Biochemist: How does a binder grip a patch of small and greasy side chains, with few polar handles apart from bare backbone, while also suiting the mixed charges around its rim? That is the problem at this site on a DUF433 domain-containing protein from the Patescibacteria group.

The target sequence is: MTPKLKKLIKVDPKVRFGRPVIAGTRIPVELIVGKIAGGMEIEAVRGEYDLTREQVLAALQYAAAIVSPNQLRIRSAKH

The starting design, a 72-residue minibinder, is: GPPPTEEELERDAEAFAEFLRTLAKLRAATSARSAYYYYRRAQELLERLPEGYRPLGRQALERAKRALRRFQ

Backbone model:
């Protein structure tokens, strides 16, 4: 995960049983991804949850990173 | 290879959002013609995504593909 992504996404066992949330909120990453997958535009998600575009994009980046950690680790380790 | 820039990472995330929204159109399609159109478009968008998005994207596409069953 990039340093910026680490700042924007929090994993805290005391918050939503350790599910990743947007830092400083209780909004789960999966909720953001699900809204976009349900057809919402990024700008609409920003307005509905009072998030920055950066925070919405970070949720998408984090979701992809969790599903494909080997590809990201292999690429980083080979550098 | 070189690490991606922040701009590239954001652009990739935007492309993934477009892919997900295309799957929503597939699920909402009311005709076989439009459903197959959005299915093929989603396949094209998935192919253009970076490798890091493909496993999640393939899972999402496979689930959305179930919408085609309505026209079989």
């Amino acid at each position: 995960m990039t340093p910026k992504l680490k700042k924007l996404i929090k994993v805290d066992p005391k918050v939503r049983f350790g599910r990743p949330v947007i830092a400083g909120t209780r909004i789960p990453v999966e909720l953001i991804v699900g809204k976009i997958a349900g057809g919402m535009e990024i700008e609409a998600v920003r307005g509905e949850y009072d998030l920055t575009r950066e925070q919405v994009l970070a949720a998408l980046q984090y979701a992809a990173a969790i599903v494909s950690p080997n590809q990201l680790r292999i690429r980083s380790a080979k550098h | 290879g070189p690490p991606p820039t922040e701009e590239e990472l954001e652009r990739d995330a935007e492309a993934f959002a477009e892919f997900l929204r295309t799957l929503a159109k597939l699920r909402a399609a009311t005709s076989a013609r439009s459903a197959y159109y959005y299915y093929r478009r989603a396949q094209e968008l998935l192919e253009r995504l970076p490798e890091g998005y493909r496993p999640l994207g393939r899972q999402a596409l496979e689930r959305a593909k179930r919408a085609l069953r309505r026209f079989q």

Structural biologist: Every structure and binding effect we discuss is inferred by computation, not measured. Each trial alters the best design so far and is compared with it.

Biochemist: The first trial changes the binder's glycine 1 to methionine. What happens?

Structural biologist: Predicted affinity decreases, so glycine stays. Gly1 sits in a terminal loop and only grazes the target's His79. With methionine there is no reliable placement of the binder, which so faint a contact does not explain.

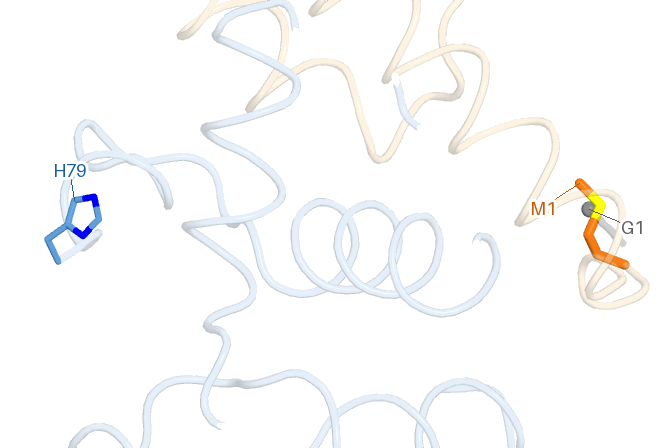
Glycine 1 to methionine near the target's His79, with the old residue in gray, the new in orange and the target in blue. Only one of the repeated predictions is pictured each time, with dashes for its possible hydrogen bonds; the description keeps to bonds found in a majority of the models.

Biochemist: What about arginine 21 to glutamine, in helix 1?

Structural biologist: It scores about the same, and arginine is retained. Arg21 lies against the target's Gly39 and Glu41, forming a salt bridge with the latter. Glutamine instead makes a hydrogen bond to the backbone of the target's Met40, so one polar interaction may be standing in for another.

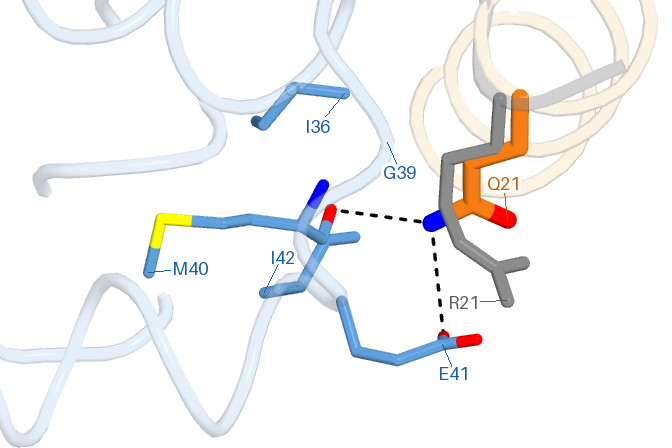
Arginine 21 to glutamine, with the target's Ile36, Gly39, Met40, Glu41 and Ile42.

Biochemist: And arginine 27 to glutamine, farther along that helix?

Structural biologist: That is expected to hurt and is not kept. Arg27 donates a hydrogen bond to the backbone of the target's Ala37. The variant cannot be positioned with confidence, but glutamine may simply be too short to reach.

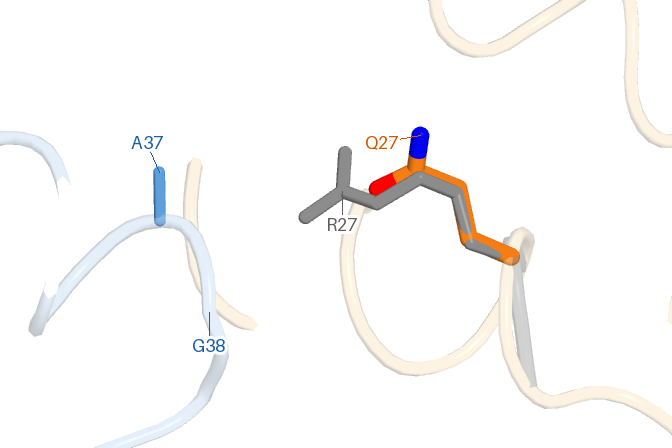
Arginine 27 to glutamine, laid onto the earlier design's pose beside the target's Ala37 and Gly38.

Biochemist: How does arginine 63 to glutamate fare?

Structural biologist: It scores above the starting design and is carried forward. Neither side chain at this helix 3 position keeps a contact with the target. Reversing the charge might ease repulsion within an arginine-rich helix, though the contacts offer no explanation.

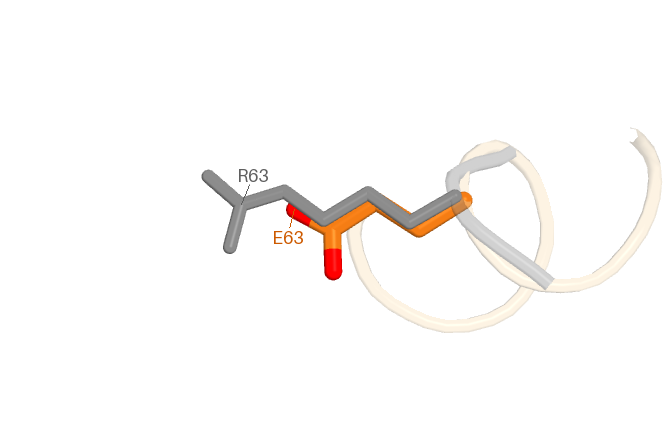
Arginine 63 to glutamate, with no target residue near enough to draw.

Biochemist: What does glutamate 51 to proline do?

Structural biologist: Predicted affinity increases, and Pro51 joins the best design so far. Again, neither residue steadily touches the target. The position lies near the start of helix 3, where proline's restricted backbone is often well tolerated, so it may steady the helix.

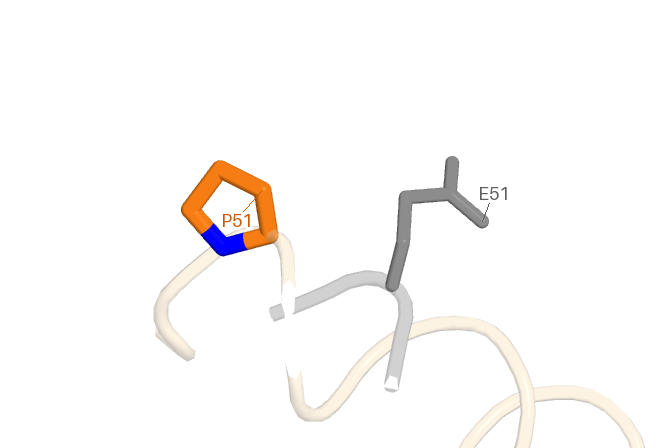
Glutamate 51 to proline, with no target residue close enough to show.

Biochemist: Suppose we return to arginine 21 to glutamine, now with those two changes present.

Structural biologist: This time it scores far below the best design so far and is set aside. Here Arg21 touches the target's Ile36, Gly39 and Glu41, with a hydrogen bond to the Gly39 backbone as well as the salt bridge. Glutamine keeps Ile36 and bonds to the Met40 backbone, but gives up the rest. The binder's Glu6 also loses its salt bridge to the target's Lys4, and the binder's Leu56 loses contact with the target's Ile74. The same change seems to cost more in this setting.

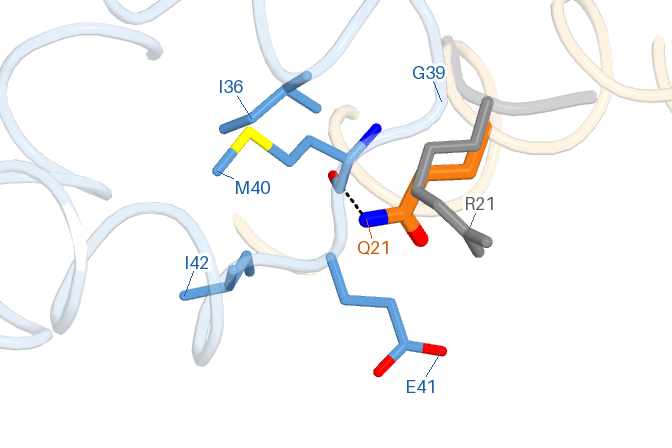
Arginine 21 to glutamine, shown with the target's Ile36 and Gly39 through Ile42.

Biochemist: What if leucine 9 to glutamine accompanies arginine 21 to glutamine?

Structural biologist: The pair is expected to help, and both are kept. In helix 1, Leu9 has a backbone hydrogen bond to the target's Gln61, whereas Gln9 only brushes the target's Thr2 and Gln61. Position 21 makes the same trade as before. Since Gln9 is all that separates this trial from the previous one, it makes the difference when Gln21 is present, although its light contacts do not show why. Its effect alongside Arg21 is unknown.

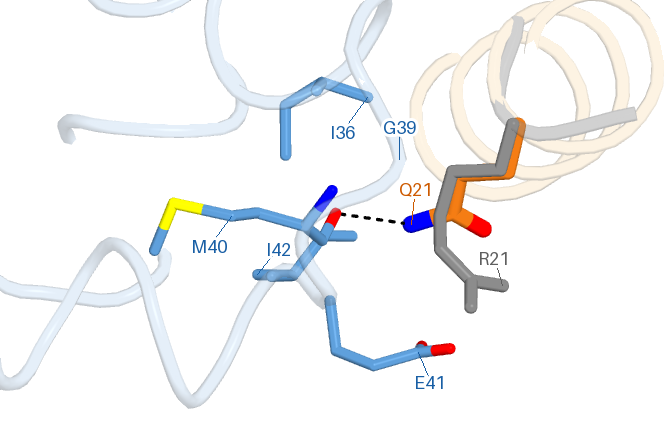
Arginine 21 to glutamine in the paired change, with the target's Ile36, Gly39, Met40, Glu41 and Ile42.

Biochemist: What comes of arginine 11 to glutamate?

Structural biologist: A decrease in predicted affinity, so Arg11 remains. Neither residue has a lasting target contact. This part of helix 1 is already very acidic, and another negative charge might destabilize it.

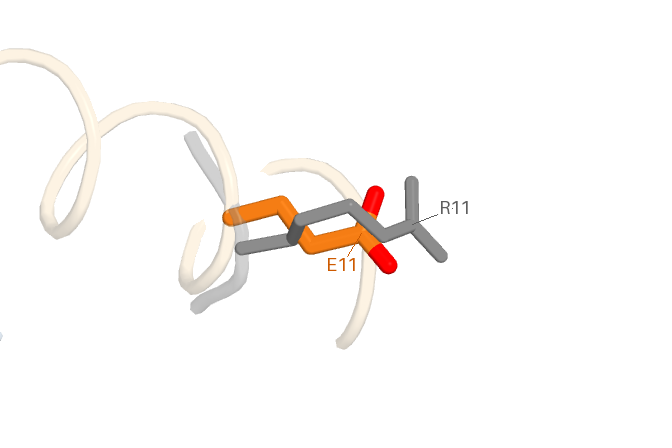
Arginine 11 to glutamate, with no target residue within drawing distance.

Biochemist: And arginine 66 to glutamate, in helix 3?

Structural biologist: It scores below the best design so far and is dropped. Neither side chain engages the target consistently, so the contacts leave this unexplained. Compared with position 63, it shows that the same charge reversal can go either way within one helix.

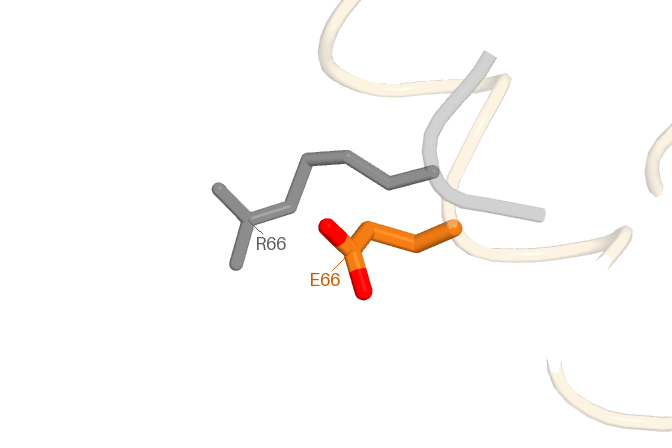
Arginine 66 to glutamate, with no target residue close enough to appear.

Biochemist: How about alanine 60 to arginine?

Structural biologist: Predicted affinity increases, and Arg60 is adopted. Ala60, in helix 3, has no persistent contact, while arginine just reaches the target's Val33 and Ala37. Its long aliphatic stem might cover a little more of the nonpolar patch, but such glancing contact is thin evidence.

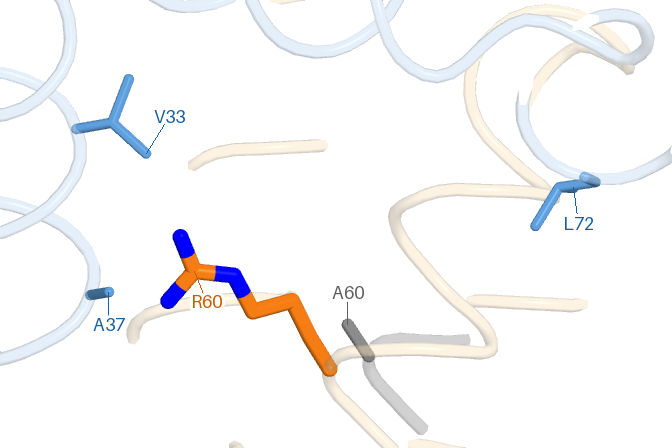
Alanine 60 to arginine, with the target's Val33, Ala37 and Leu72.

Biochemist: What is the result for tyrosine 53 to lysine?

Structural biologist: It is expected to hurt badly, so tyrosine stays. Tyr53, in helix 3, rests against the target's Ala64, and the lysine variant has no dependable binding arrangement. A broad ring can cover an alanine methyl group, and a flexible, charged chain is probably a poor substitute.

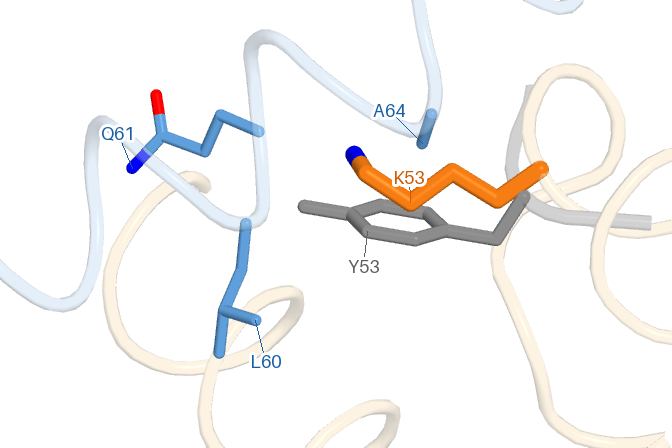
Tyrosine 53 to lysine, laid onto the earlier design's pose with the target's Leu60, Gln61 and Ala64.

Biochemist: What happens with glutamine 21 to histidine?

Structural biologist: Histidine scores below glutamine and is not retained. It preserves the contact with the target's Ile36 and the bond to the Met40 backbone, and adds packing against Gly39 and Glu41. The contacts therefore do not account for the decline: touching more of the target need not improve a prediction.

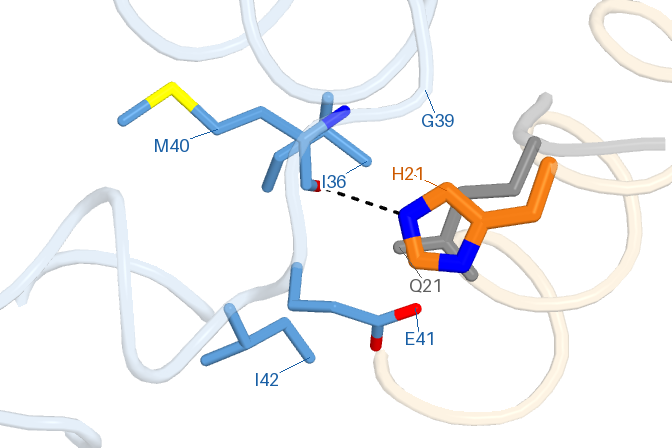
Glutamine 21 to histidine, beside the target's Ile36 and Gly39 through Ile42.

Biochemist: And glutamine 21 to lysine?

Structural biologist: Predicted affinity decreases, leaving Gln21 in place. Lysine restores a salt bridge to the target's Glu41 but loses the target's Ile36 and the Met40 backbone bond. Charge pairing alone apparently does not repay that loss.

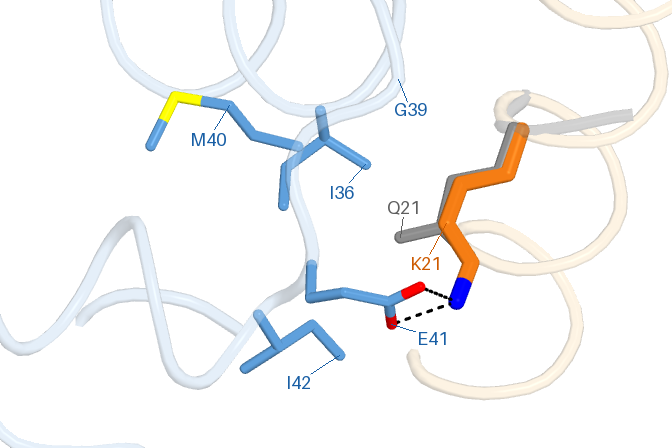
Glutamine 21 to lysine, with the target's Ile36, Gly39, Met40, Glu41 and Ile42.

Biochemist: How does glutamate 10 to alanine do together with tyrosine 53 to glutamate?

Structural biologist: The pair scores far below the best design so far, and neither is kept. Glu10, in helix 1, forms a salt bridge with the target's Lys4 and lies against its Leu57, despite the like charge of its Glu54 nearby. Tyr53 covers the target's Ala64. The variant's placement is uncertain. Losing either the salt bridge or the ring could be costly, and this trial cannot divide the blame.

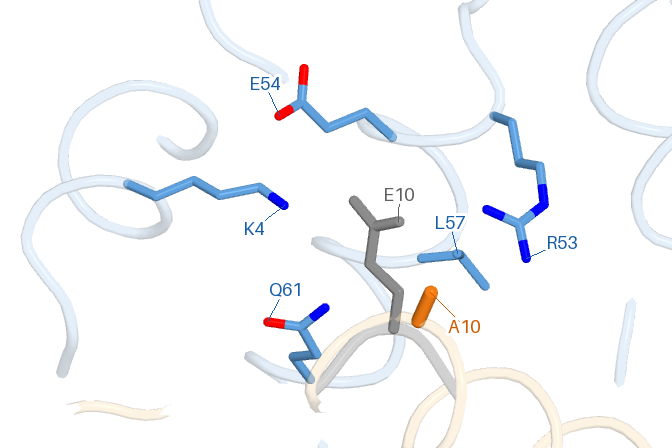
Glutamate 10 to alanine, laid onto the earlier design's pose with the target's Lys4, Arg53, Glu54, Leu57 and Gln61.

Biochemist: What about leucine 56 to alanine?

Structural biologist: Predicted affinity decreases sharply, so leucine remains. From helix 3, Leu56 nestles against the target's Ala63, Ala64 and Val67. Alanine still touches Ala64 and Val67 but misses Ala63, and a new contact between the binder's Phe16 and the target's Ala64 does not compensate. These small target residues seem to need a bulky nonpolar partner.

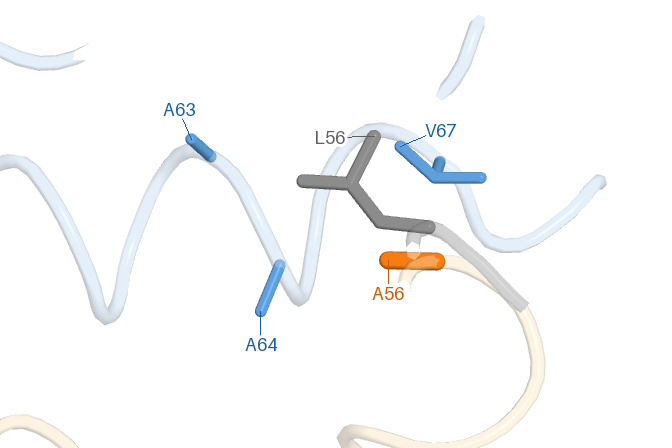
Leucine 56 to alanine, with the target's Ala63, Ala64 and Val67.

Biochemist: And alanine 13 to arginine with glutamate 14 to arginine?

Structural biologist: Together they are expected to hurt greatly, and both are discarded. In helix 1, Ala13 fits against the target's Leu57 and Gln61, while Glu14 touches the target's Leu57 and Arg53 and forms a salt bridge with the latter. No trustworthy pose emerges for the variant. Crowding at position 13 and charge repulsion at position 14 are both plausible, but neither change is isolated.

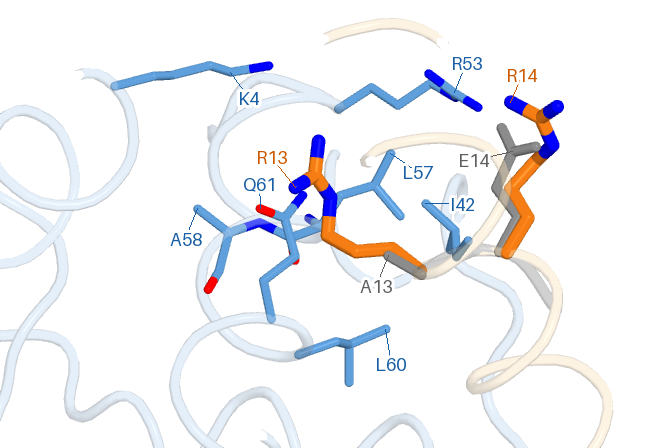
Alanine 13 to arginine and glutamate 14 to arginine, laid onto the earlier design's pose with target residues including Arg53, Leu57, Leu60 and Gln61.

Biochemist: Which design comes out best overall?

Structural biologist: The one carrying leucine 9 to glutamine, arginine 21 to glutamine, glutamate 51 to proline, alanine 60 to arginine and arginine 63 to glutamate. It scores far above the start, and its interface is predicted with confidence.

Its sequence is: GPPPTEEEQERDAEAFAEFLQTLAKLRAATSARSAYYYYRRAQELLERLPPGYRPLGRQRLEEAKRALRRFQ

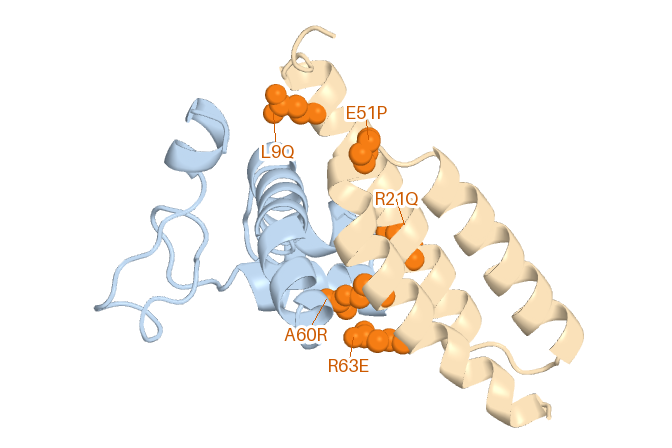
The whole final complex, with the target in pale blue, the binder in pale orange and side chains that differ from the start as orange spheres.

Biochemist: So what does this target want from a binder?

Structural biologist: The predictions favor nonpolar coverage from helices 1 and 3. In helix 3, that means an aromatic Tyr53 and a bulky Leu56 over the target's patch of Ala63, Ala64 and Val67. In helix 1, small Ala13 fits against the target's Leu57 and Gln61. The binder's Ala17, Leu20 and Ala24 cover the target's Ile42 and Ile36 through Gly38, though no trial varies them.

Around that center, the favored design pairs its Glu10 and Glu14 with the target's Lys4 and Arg53, although each is altered only alongside another change. Its Arg27 and Gln21 supply hydrogen bonds to the target's backbone at Ala37 and Met40, with Gln21 favored only in company with Gln9. Pro51, Arg60 and Glu63 are expected to help despite little or no direct contact.

The predictions argue against replacing the ring at binder position 53 with a charge, shrinking Leu56, shortening Arg27, putting arginines at both 13 and 14, or making positions 11 or 66 acidic. They also favor judging each side chain in context, since the same change at position 21 is neutral in one design and very costly in another.